The target is a DUF2835 domain-containing protein from Halomonas, and the sequence used here may be just one domain of it.

Target sequence: MHSIDVILHLSVTECLAYYEGRYDNVRARSVDGRWVVFPAHAVQRVVGHEGVHGVFRITFTDQGRFHHIVPLNRY

Its site is a patch of beta strands and neighboring loops. The binder is an antibody Fv, made of heavy-chain (HC) and light-chain (LC) variable domains.

Starting design: VH: QVQLKQSGPGLVQPGGSLSITCTVSGFSLILEFFHWVRQSPGKGLEWLGVIFLYESTKYNTPFTSRLSINKDNSKSQVFFKMNSLQSNDTAIYYCAREEDPTNDALGYWGQGTLVTVSA VL: DIQMTQSPVILSVSPGERVSFSCRASQSVGNNLHWYQQRTNGSPRLLIKYATTLESGIPSRFSGSGSGTDFTLSINSVESEDIADYYCQQAYSYPYTFGAGTKLELK

Backbone model:
């Protein structure tokens, strides 16, 4: 298991595009400036009333597959 | 609108130190990354470094021994400090912010701070 | 470090002409290439992000193309307010690097 903390700043409209299946993946920036790609369905697990805004911890398996996402700090 | 305002111009003696404060105002997210870029006749635009969300930094290699970037999120301020300035450090120094967490283009720039190192 | 080479150094054109700015990277940067405008006494201003995406508030006469190592910024009908220096910048890897710029001037 590996984890990385990413910053998300997605409007309701951007989240809806992912929910409707327009995109398979999300590209987000880690808190230390790396680019991270993960499945778009993970956004649904953390979406709030005004979209997704904050820092989130994503865990991946040792094979690099998405496992889990949790909020660390919402803004 | 987001605005970056830098502290005023400086005259530095050779071997001296430079400190610039960049203050962010307007509607802004505190999650953004701040960069420093300088512009000189000899080298043009030159990237100096970046400070990330939790204050980790990355500096351009020639500057690692004499450059320090810090920030205070509660004051919306980013601080630039460089030591051991020489005449070829004369330049306009800019702070800049990435547009948002999904977009590393530098969409917001300070007005620049002219720094002159006397011969 | 990735070197960014811009050509030509100076472009002299009349209003209404189409102009193109060339930027070449020493290795592939994918689409991680941004264009900036800098007017006299001004700060750099973002024009094009990720090679082709026009920044909000920038006139549609500006466009960008290319990927990998070869990139072009175009103005399809130059206006007097476009007199400035133009810079490309790669954001593919640290350190970020800029081209030396192309100066646009009117005849």

Numbering runs sequentially along each chain, not by an antibody scheme. Binder residues are marked HC or LC, and unmarked residues are the target's. At the start, the binder meets Ile7, His9, Arg29, Gly33 and Trp35 on the strands, and Val31, Asp32 and Tyr75 in loops.

All structures, and all verdicts on whether binding rises, falls or holds, come from computation rather than measurement. Each step modifies the reference, the best design so far, and is compared with it.

Q: Is predicted binding gained or reduced with HC I30R, Y54F and N103Y?

A: Greatly reduced. In the reference, HC Ile30 (CDR-H1) rests on Tyr75, HC Tyr54 (CDR-H2) rests on Val31, and HC Asn103 (CDR-H3) grazes Trp35. The variant adds charge, removes a hydroxyl and adds bulk at once. It cannot be placed reliably on the target, so the cause is unclear.

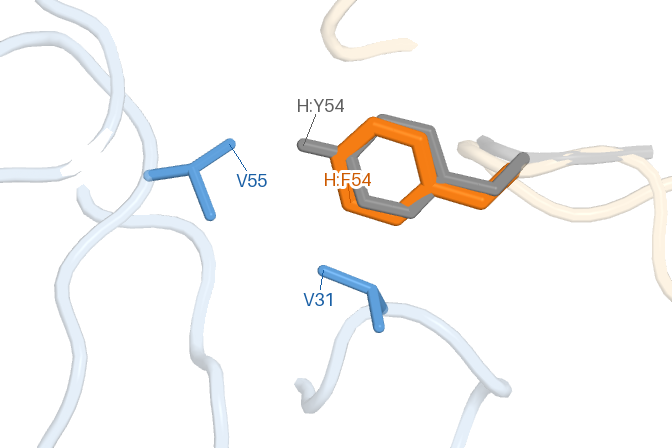
HC Y54F beside Val31 and Val55, with the old side chain gray, the new one orange and target residues blue. Throughout, dashed lines are the polar contacts of just the one model drawn; the text follows the consensus of the predictions, so the two can differ.

Q: Does HC F33R give better predicted affinity than the reference has?

A: No, far poorer. HC Phe33, in CDR-H1, lies against Ile7, Arg29, Val31 and Gly33, and with arginine no dependable binding mode emerges. Losing a flat, nonpolar ring probably costs that packing, and a positive charge beside Arg29 may add repulsion.

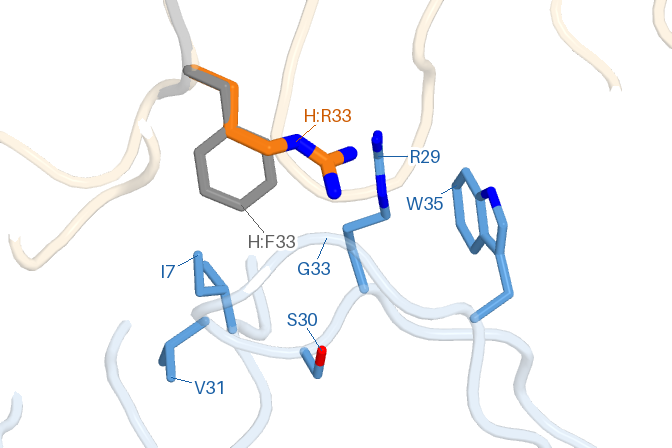
HC F33R overlaid on the reference's pose, near Ile7, Arg29, Val31 and Gly33.

Q: Would HC T102Q be a gain or a loss for modelled binding?

A: A gain. HC Thr102, in CDR-H3, only brushes Arg27 and Trp35. Glutamine hydrogen-bonds to the backbone of Ile7 and His9 and packs against Leu8 and Leu10, so its longer reach and amide tip appear to suit this strand. Elsewhere, LC Tyr50 gains a hydrogen bond to Arg27, while HC Phe33 loses touch with Val31. This design becomes the reference.

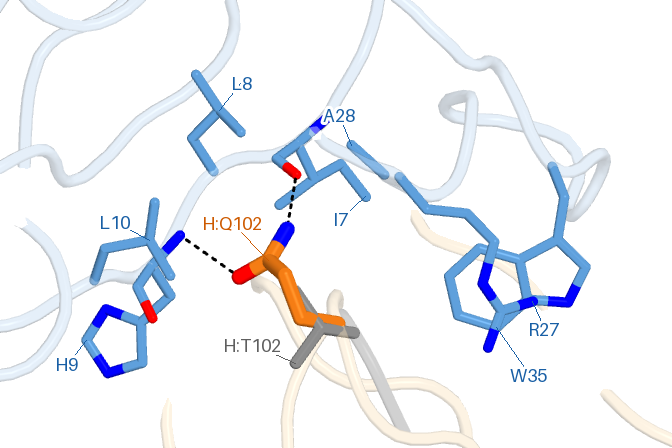
HC T102Q beside Ile7, Leu8, His9 and Leu10.

Q: Do HC L29F, F33I and F52V leave predicted binding intact?

A: No, they impair it severely. HC Phe29, in CDR-H1, reaches His9, where leucine had no lasting contact. But HC Ile33 keeps only Arg29, giving up Ile7 and Gly33, and HC Val52, in CDR-H2, keeps Gly33 but loses Asp32. The smaller, branched side chains probably cover less surface than the rings did, though their effects cannot be separated.

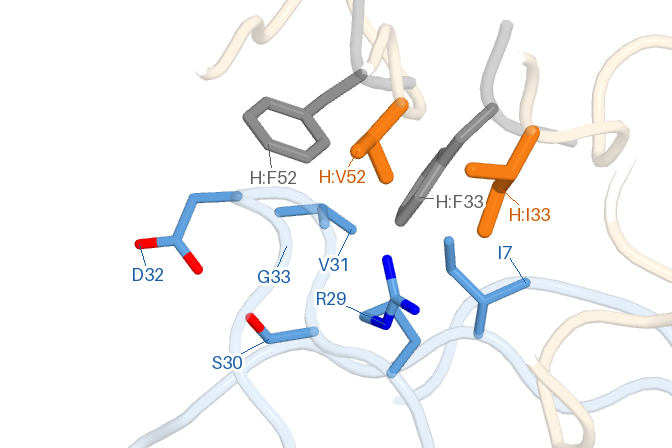
HC F52V and F33I near Ile7, Arg29, Asp32 and Gly33.

Q: After HC S56L, HC D104S and LC Y94L, is the binder predicted to attach better?

A: No, far less well. In the reference, HC Ser56 (CDR-H2) skims Asp32, HC Asp104 (CDR-H3) leans on Trp35, and LC Tyr94 (CDR-L3) hydrogen-bonds to Arg29. Leucine cannot make that bond, and serine offers Trp35 less surface, but the variant's placement is too uncertain to show what matters.

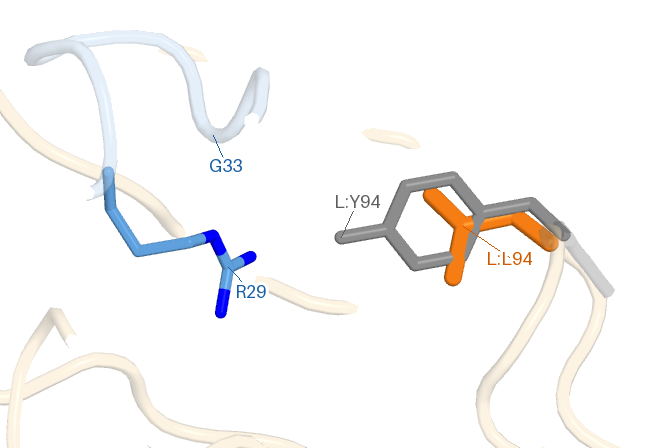
LC Y94L overlaid on the reference's pose, near Arg29 and Gly33.

Q: Is computed binding gained or reduced with HC L53G and D100S?

A: Sharply reduced. HC Leu53, in CDR-H2, packs against Ile7 and Val31 and shares a backbone hydrogen bond with Val31, while HC Asp100, in CDR-H3, has no stable contact. No trustworthy complex emerges. Glycine removes the nonpolar side chain and may loosen the loop, but HC D100S could also contribute.

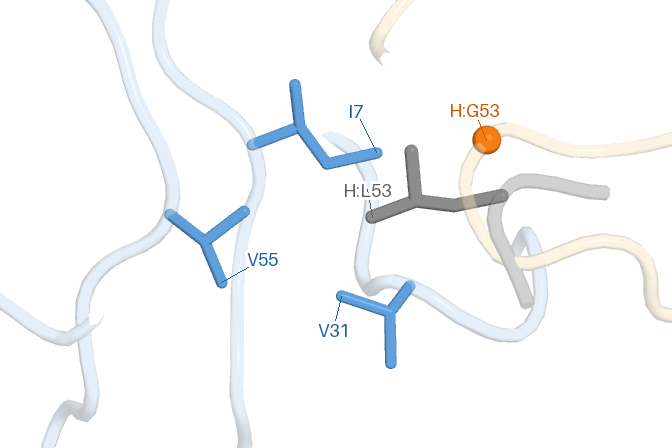
HC L53G beside Ile7, Val31 and Val55.

Q: Do HC L53V, HC Q102T and LC Y94L give better predicted affinity than the reference has?

A: No, about equal. HC Val53 keeps Ile7 but loses Val31, including the backbone bond. HC Thr102 gives up glutamine's hold on the strand, and LC Leu94 drops the bond to Arg29. Meanwhile, HC Tyr54 gains packing on Val55 and a hydrogen bond to Asn73, which may offset those losses. The reference stays.

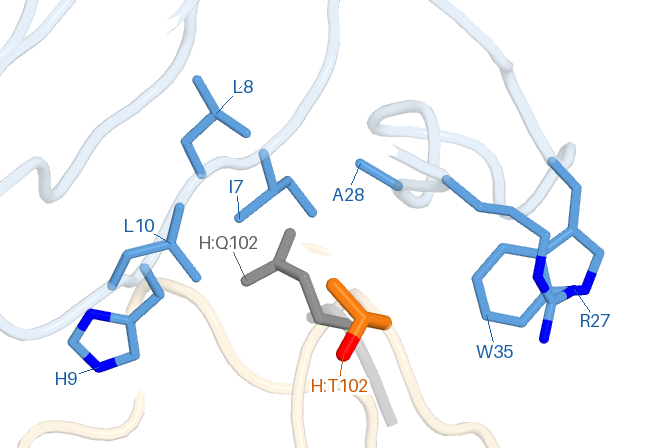
HC Q102T near Ile7, His9, Arg27 and Trp35.

Q: Would HC L31Q, S56H and Q102Y be a gain or a loss for predicted binding?

A: A loss. HC Leu31, in CDR-H1, nestles against Ile7, Gly54 and Tyr75, whereas polar glutamine hardly reaches Ile7. HC His56 adds packing on Val31 and Asp32. HC Tyr102 bonds to the His9 backbone and touches Leu10 and Ala28, but loses the bond to Ile7, and LC Tyr50 lets go of Arg27. The lost contacts seem to outweigh the new ones.

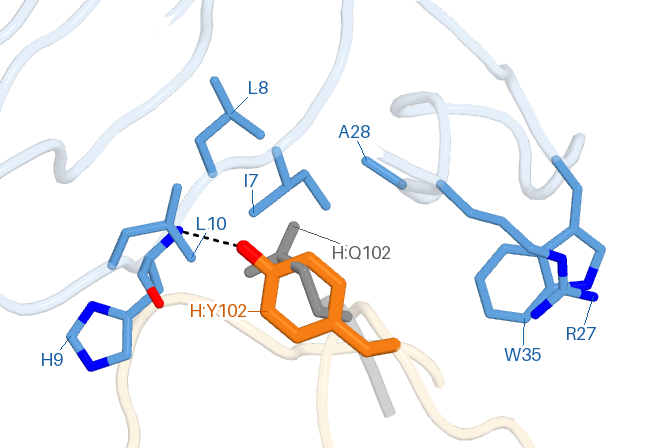
HC Q102Y beside Ile7, His9, Leu10 and Ala28.

Q: Do HC E98D and D104E leave modelled binding intact?

A: No, they impair it badly. In the reference's CDR-H3, HC Glu98 forms a salt bridge with Arg29 and HC Asp104 sits against Trp35. The variant finds no convincing position on the target. Both charges are preserved, which suggests that side-chain length matters at one or both positions.

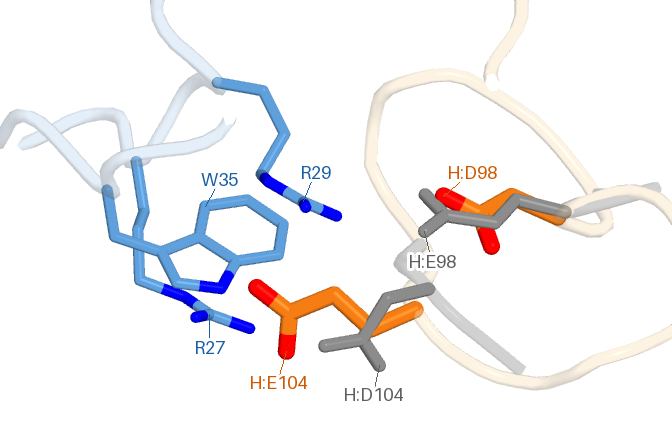
HC D104E and E98D overlaid on the reference's pose, near Arg27, Arg29 and Trp35.

Q: With HC L31M and F33H, is the binder expected to attach better?

A: No, much less well. The originals both pack on Ile7, with HC Leu31 also covering Gly54 and Tyr75, and HC Phe33 covering Arg29 and Gly33. The variant's contacts cannot be reliably modelled. Methionine is more flexible and histidine smaller and more polar, so either may fit this surface poorly.

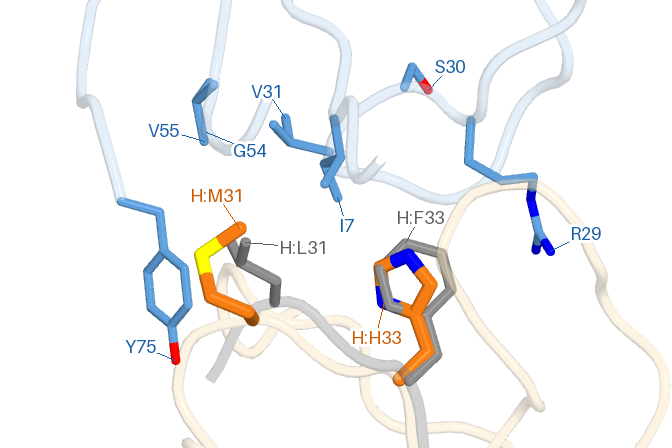
HC F33H and L31M overlaid on the reference's pose, near Ile7, Arg29, Gly54 and Tyr75.

Q: Is predicted binding gained or reduced with HC L29N and F33L?

A: Heavily reduced, with no clear binding mode. Leucine at HC 33 stays nonpolar but lacks the broad ring that spans Ile7, Arg29 and Gly33. HC Leu29 has no persistent target contact, yet making it polar could unsettle CDR-H1, so neither substitution can take sole blame.

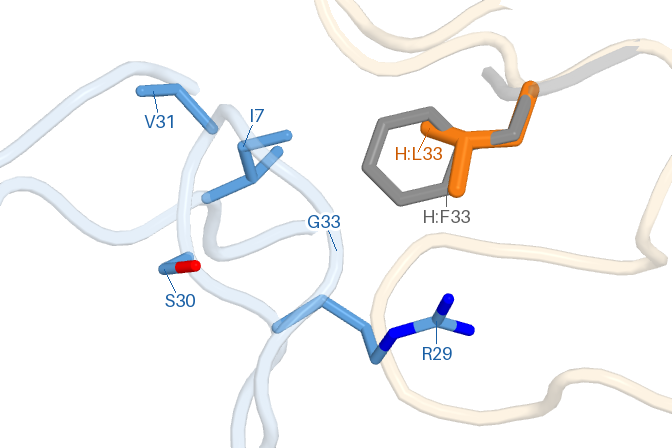
HC F33L overlaid on the reference's pose, near Ile7, Arg29 and Gly33.

Q: Do HC F52N and Y54R give better computed affinity than the reference has?

A: No, far poorer. HC Asn52 trades the ring's packing on Asp32 and Gly33 for a hydrogen bond to the Val31 backbone. HC Arg54 still touches Val31 and adds a salt bridge to Asp5, while HC Pro101 loses its backbone bond with Arg29. The new polar contacts apparently cannot make up for what is lost.

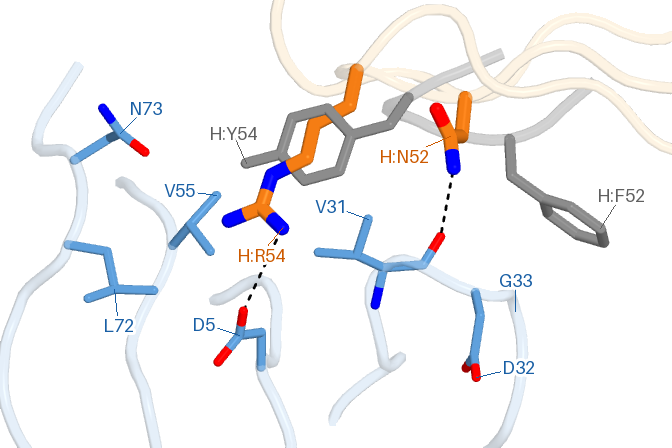
HC Y54R and F52N near Asp5, Val31, Asp32 and Gly33.

Q: Would HC F52Y be a gain or a loss for modelled binding?

A: A loss. Tyrosine packs on Asp32 and Gly33 just as phenylalanine does, so the contacts do not explain the drop. The added hydroxyl may be awkward to accommodate.

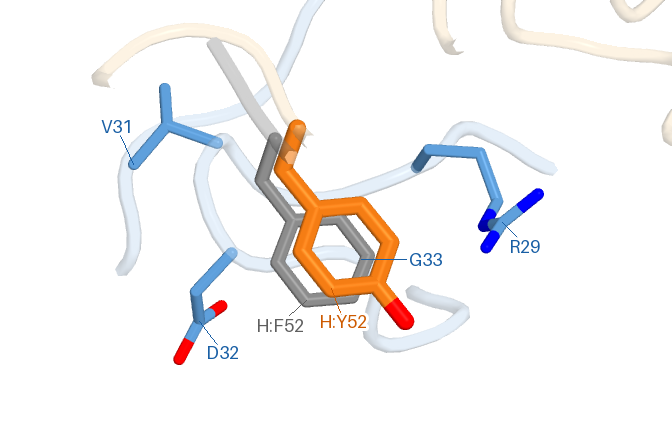
HC F52Y beside Asp32 and Gly33.

Q: Does HC D104E leave predicted binding intact?

A: No, it impairs it. Glutamate still rests on Trp35, but the backbone hydrogen bond between HC Pro101 and Arg29 disappears. The longer side chain may nudge CDR-H3 out of alignment.

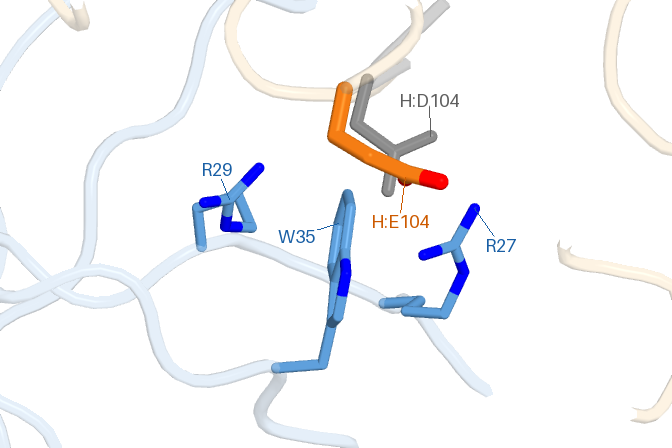
HC D104E near Arg27, Arg29 and Trp35.

Q: After HC E32Y and F52Y, is the binder predicted to attach better?

A: Yes, it is. HC Glu32, in CDR-H1, scarcely meets His9, whereas tyrosine both packs against it and hydrogen-bonds to it. HC Tyr52 keeps Asp32 and Gly33, and HC Leu53 loses its packing on Val31. Since HC F52Y alone fares worse, the credit goes to HC E32Y, whose ring and hydroxyl seem well matched to histidine. Both substitutions enter the new reference.

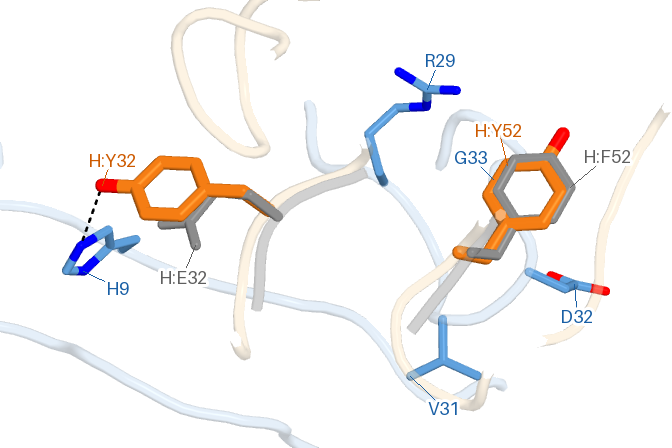
HC F52Y and E32Y with His9, Asp32 and Gly33.

Q: Is computed binding gained or reduced with HC K58R and LC V29I?

A: Neither; it is about unchanged. These conservative substitutions, in CDR-H2 and CDR-L1, have no lasting target contact before or after. Elsewhere, a like-charge approach between HC Asp100 and Glu14 disappears, as does the bond from LC Tyr94 to Arg29, and the effects may cancel. Neither substitution is kept.

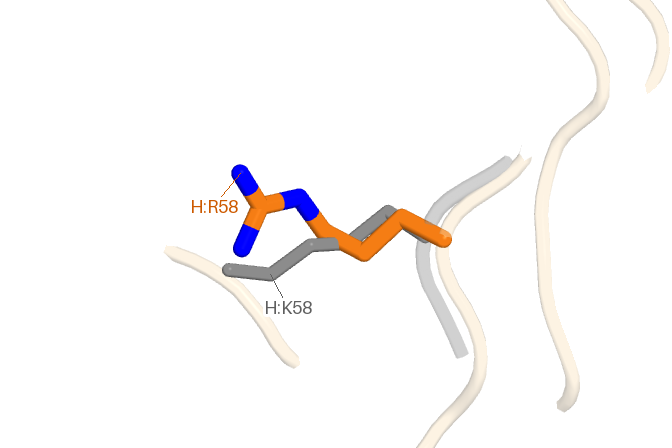
HC K58R, with no target residue near enough to be drawn.

Q: Does HC E98D give better predicted affinity than the reference has?

A: No, far poorer. Glutamate forms a salt bridge with Arg29, while aspartate only just touches it. The charge is the same, but a side chain shorter by one carbon apparently cannot span the gap.

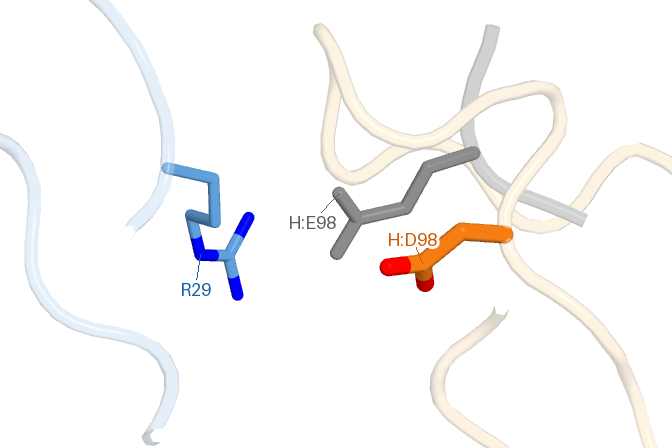
HC E98D beside Arg29.

Q: Would HC A105P, LC Y94L and LC Y96W be a gain or a loss for predicted binding?

A: A gain, though the contacts do not explain it. HC 105, in CDR-H3, has no steady target contact as alanine or proline. In CDR-L3, LC Leu94 gives up the hydrogen bond to Arg29, and LC Trp96 lacks even tyrosine's faint contact with it. Proline might stiffen its loop, or tryptophan improve packing between the chains, but no substitution is isolated. All three are kept.

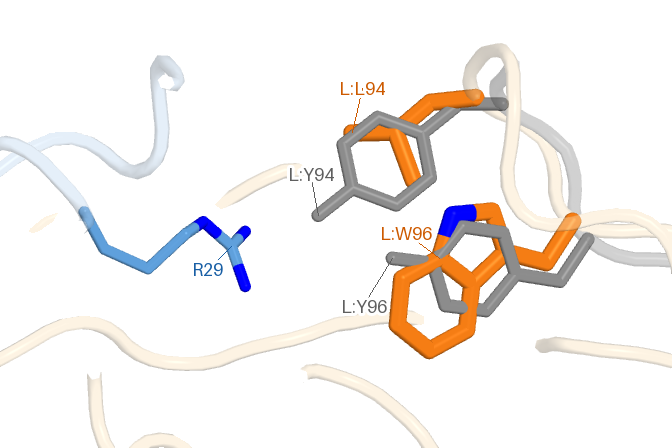
LC Y94L and Y96W near Arg29.

That design is the best overall. It carries HC E32Y, F52Y, T102Q and A105P with LC Y94L and Y96W, and is predicted to bind far better than the start, through a confidently modelled interface.

Final design: VH: QVQLKQSGPGLVQPGGSLSITCTVSGFSLILYFFHWVRQSPGKGLEWLGVIYLYESTKYNTPFTSRLSINKDNSKSQVFFKMNSLQSNDTAIYYCAREEDPQNDPLGYWGQGTLVTVSA VL: DIQMTQSPVILSVSPGERVSFSCRASQSVGNNLHWYQQRTNGSPRLLIKYATTLESGIPSRFSGSGSGTDFTLSINSVESEDIADYYCQQAYSLPWTFGAGTKLELK

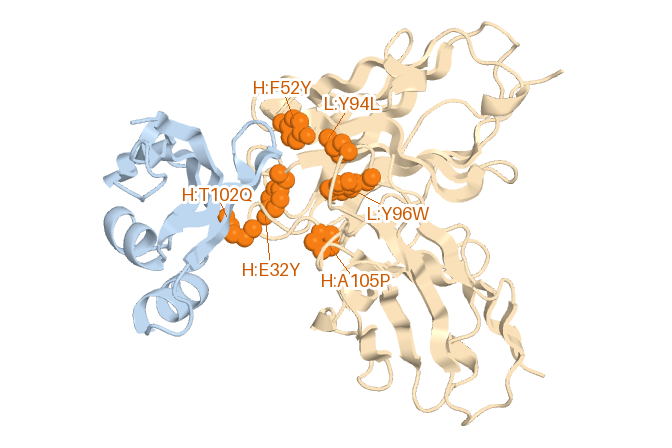
The whole final complex, with the target pale blue, the binder pale orange and side chains that differ from the start as orange spheres.

The predictions favor an interface carried mainly by the heavy chain. At its center, they favor phenylalanine at HC 33 over Ile7, Arg29 and Gly33, and glutamate at HC 98, long enough to pair with Arg29. Along the strand from Ile7 to Leu10, they favor tyrosine at HC 32 against His9 and glutamine at HC 102 to bond with the backbone. HC Pro101 packs on the same strand and bonds to the Arg29 backbone.

Around these, the best model has nonpolar side chains at HC 30, 31 and 53 covering Tyr75 and Ile7, and a ring at HC 52 over Asp32 and Gly33, where phenylalanine beats tyrosine in direct comparison. HC Tyr54 meets Val31 and Asn73, HC Asp104 rests on Trp35, and LC Tyr50 bonds to Arg27. The bond from LC Tyr94 appears dispensable.

The predictions argue against replacing HC Phe33, shortening HC Glu98 or lengthening HC Asp104. Less certainly, since the substitutions come in groups, they also disfavor small or polar replacements for the packing side chains at HC 31 and 52, and glycine at HC 53.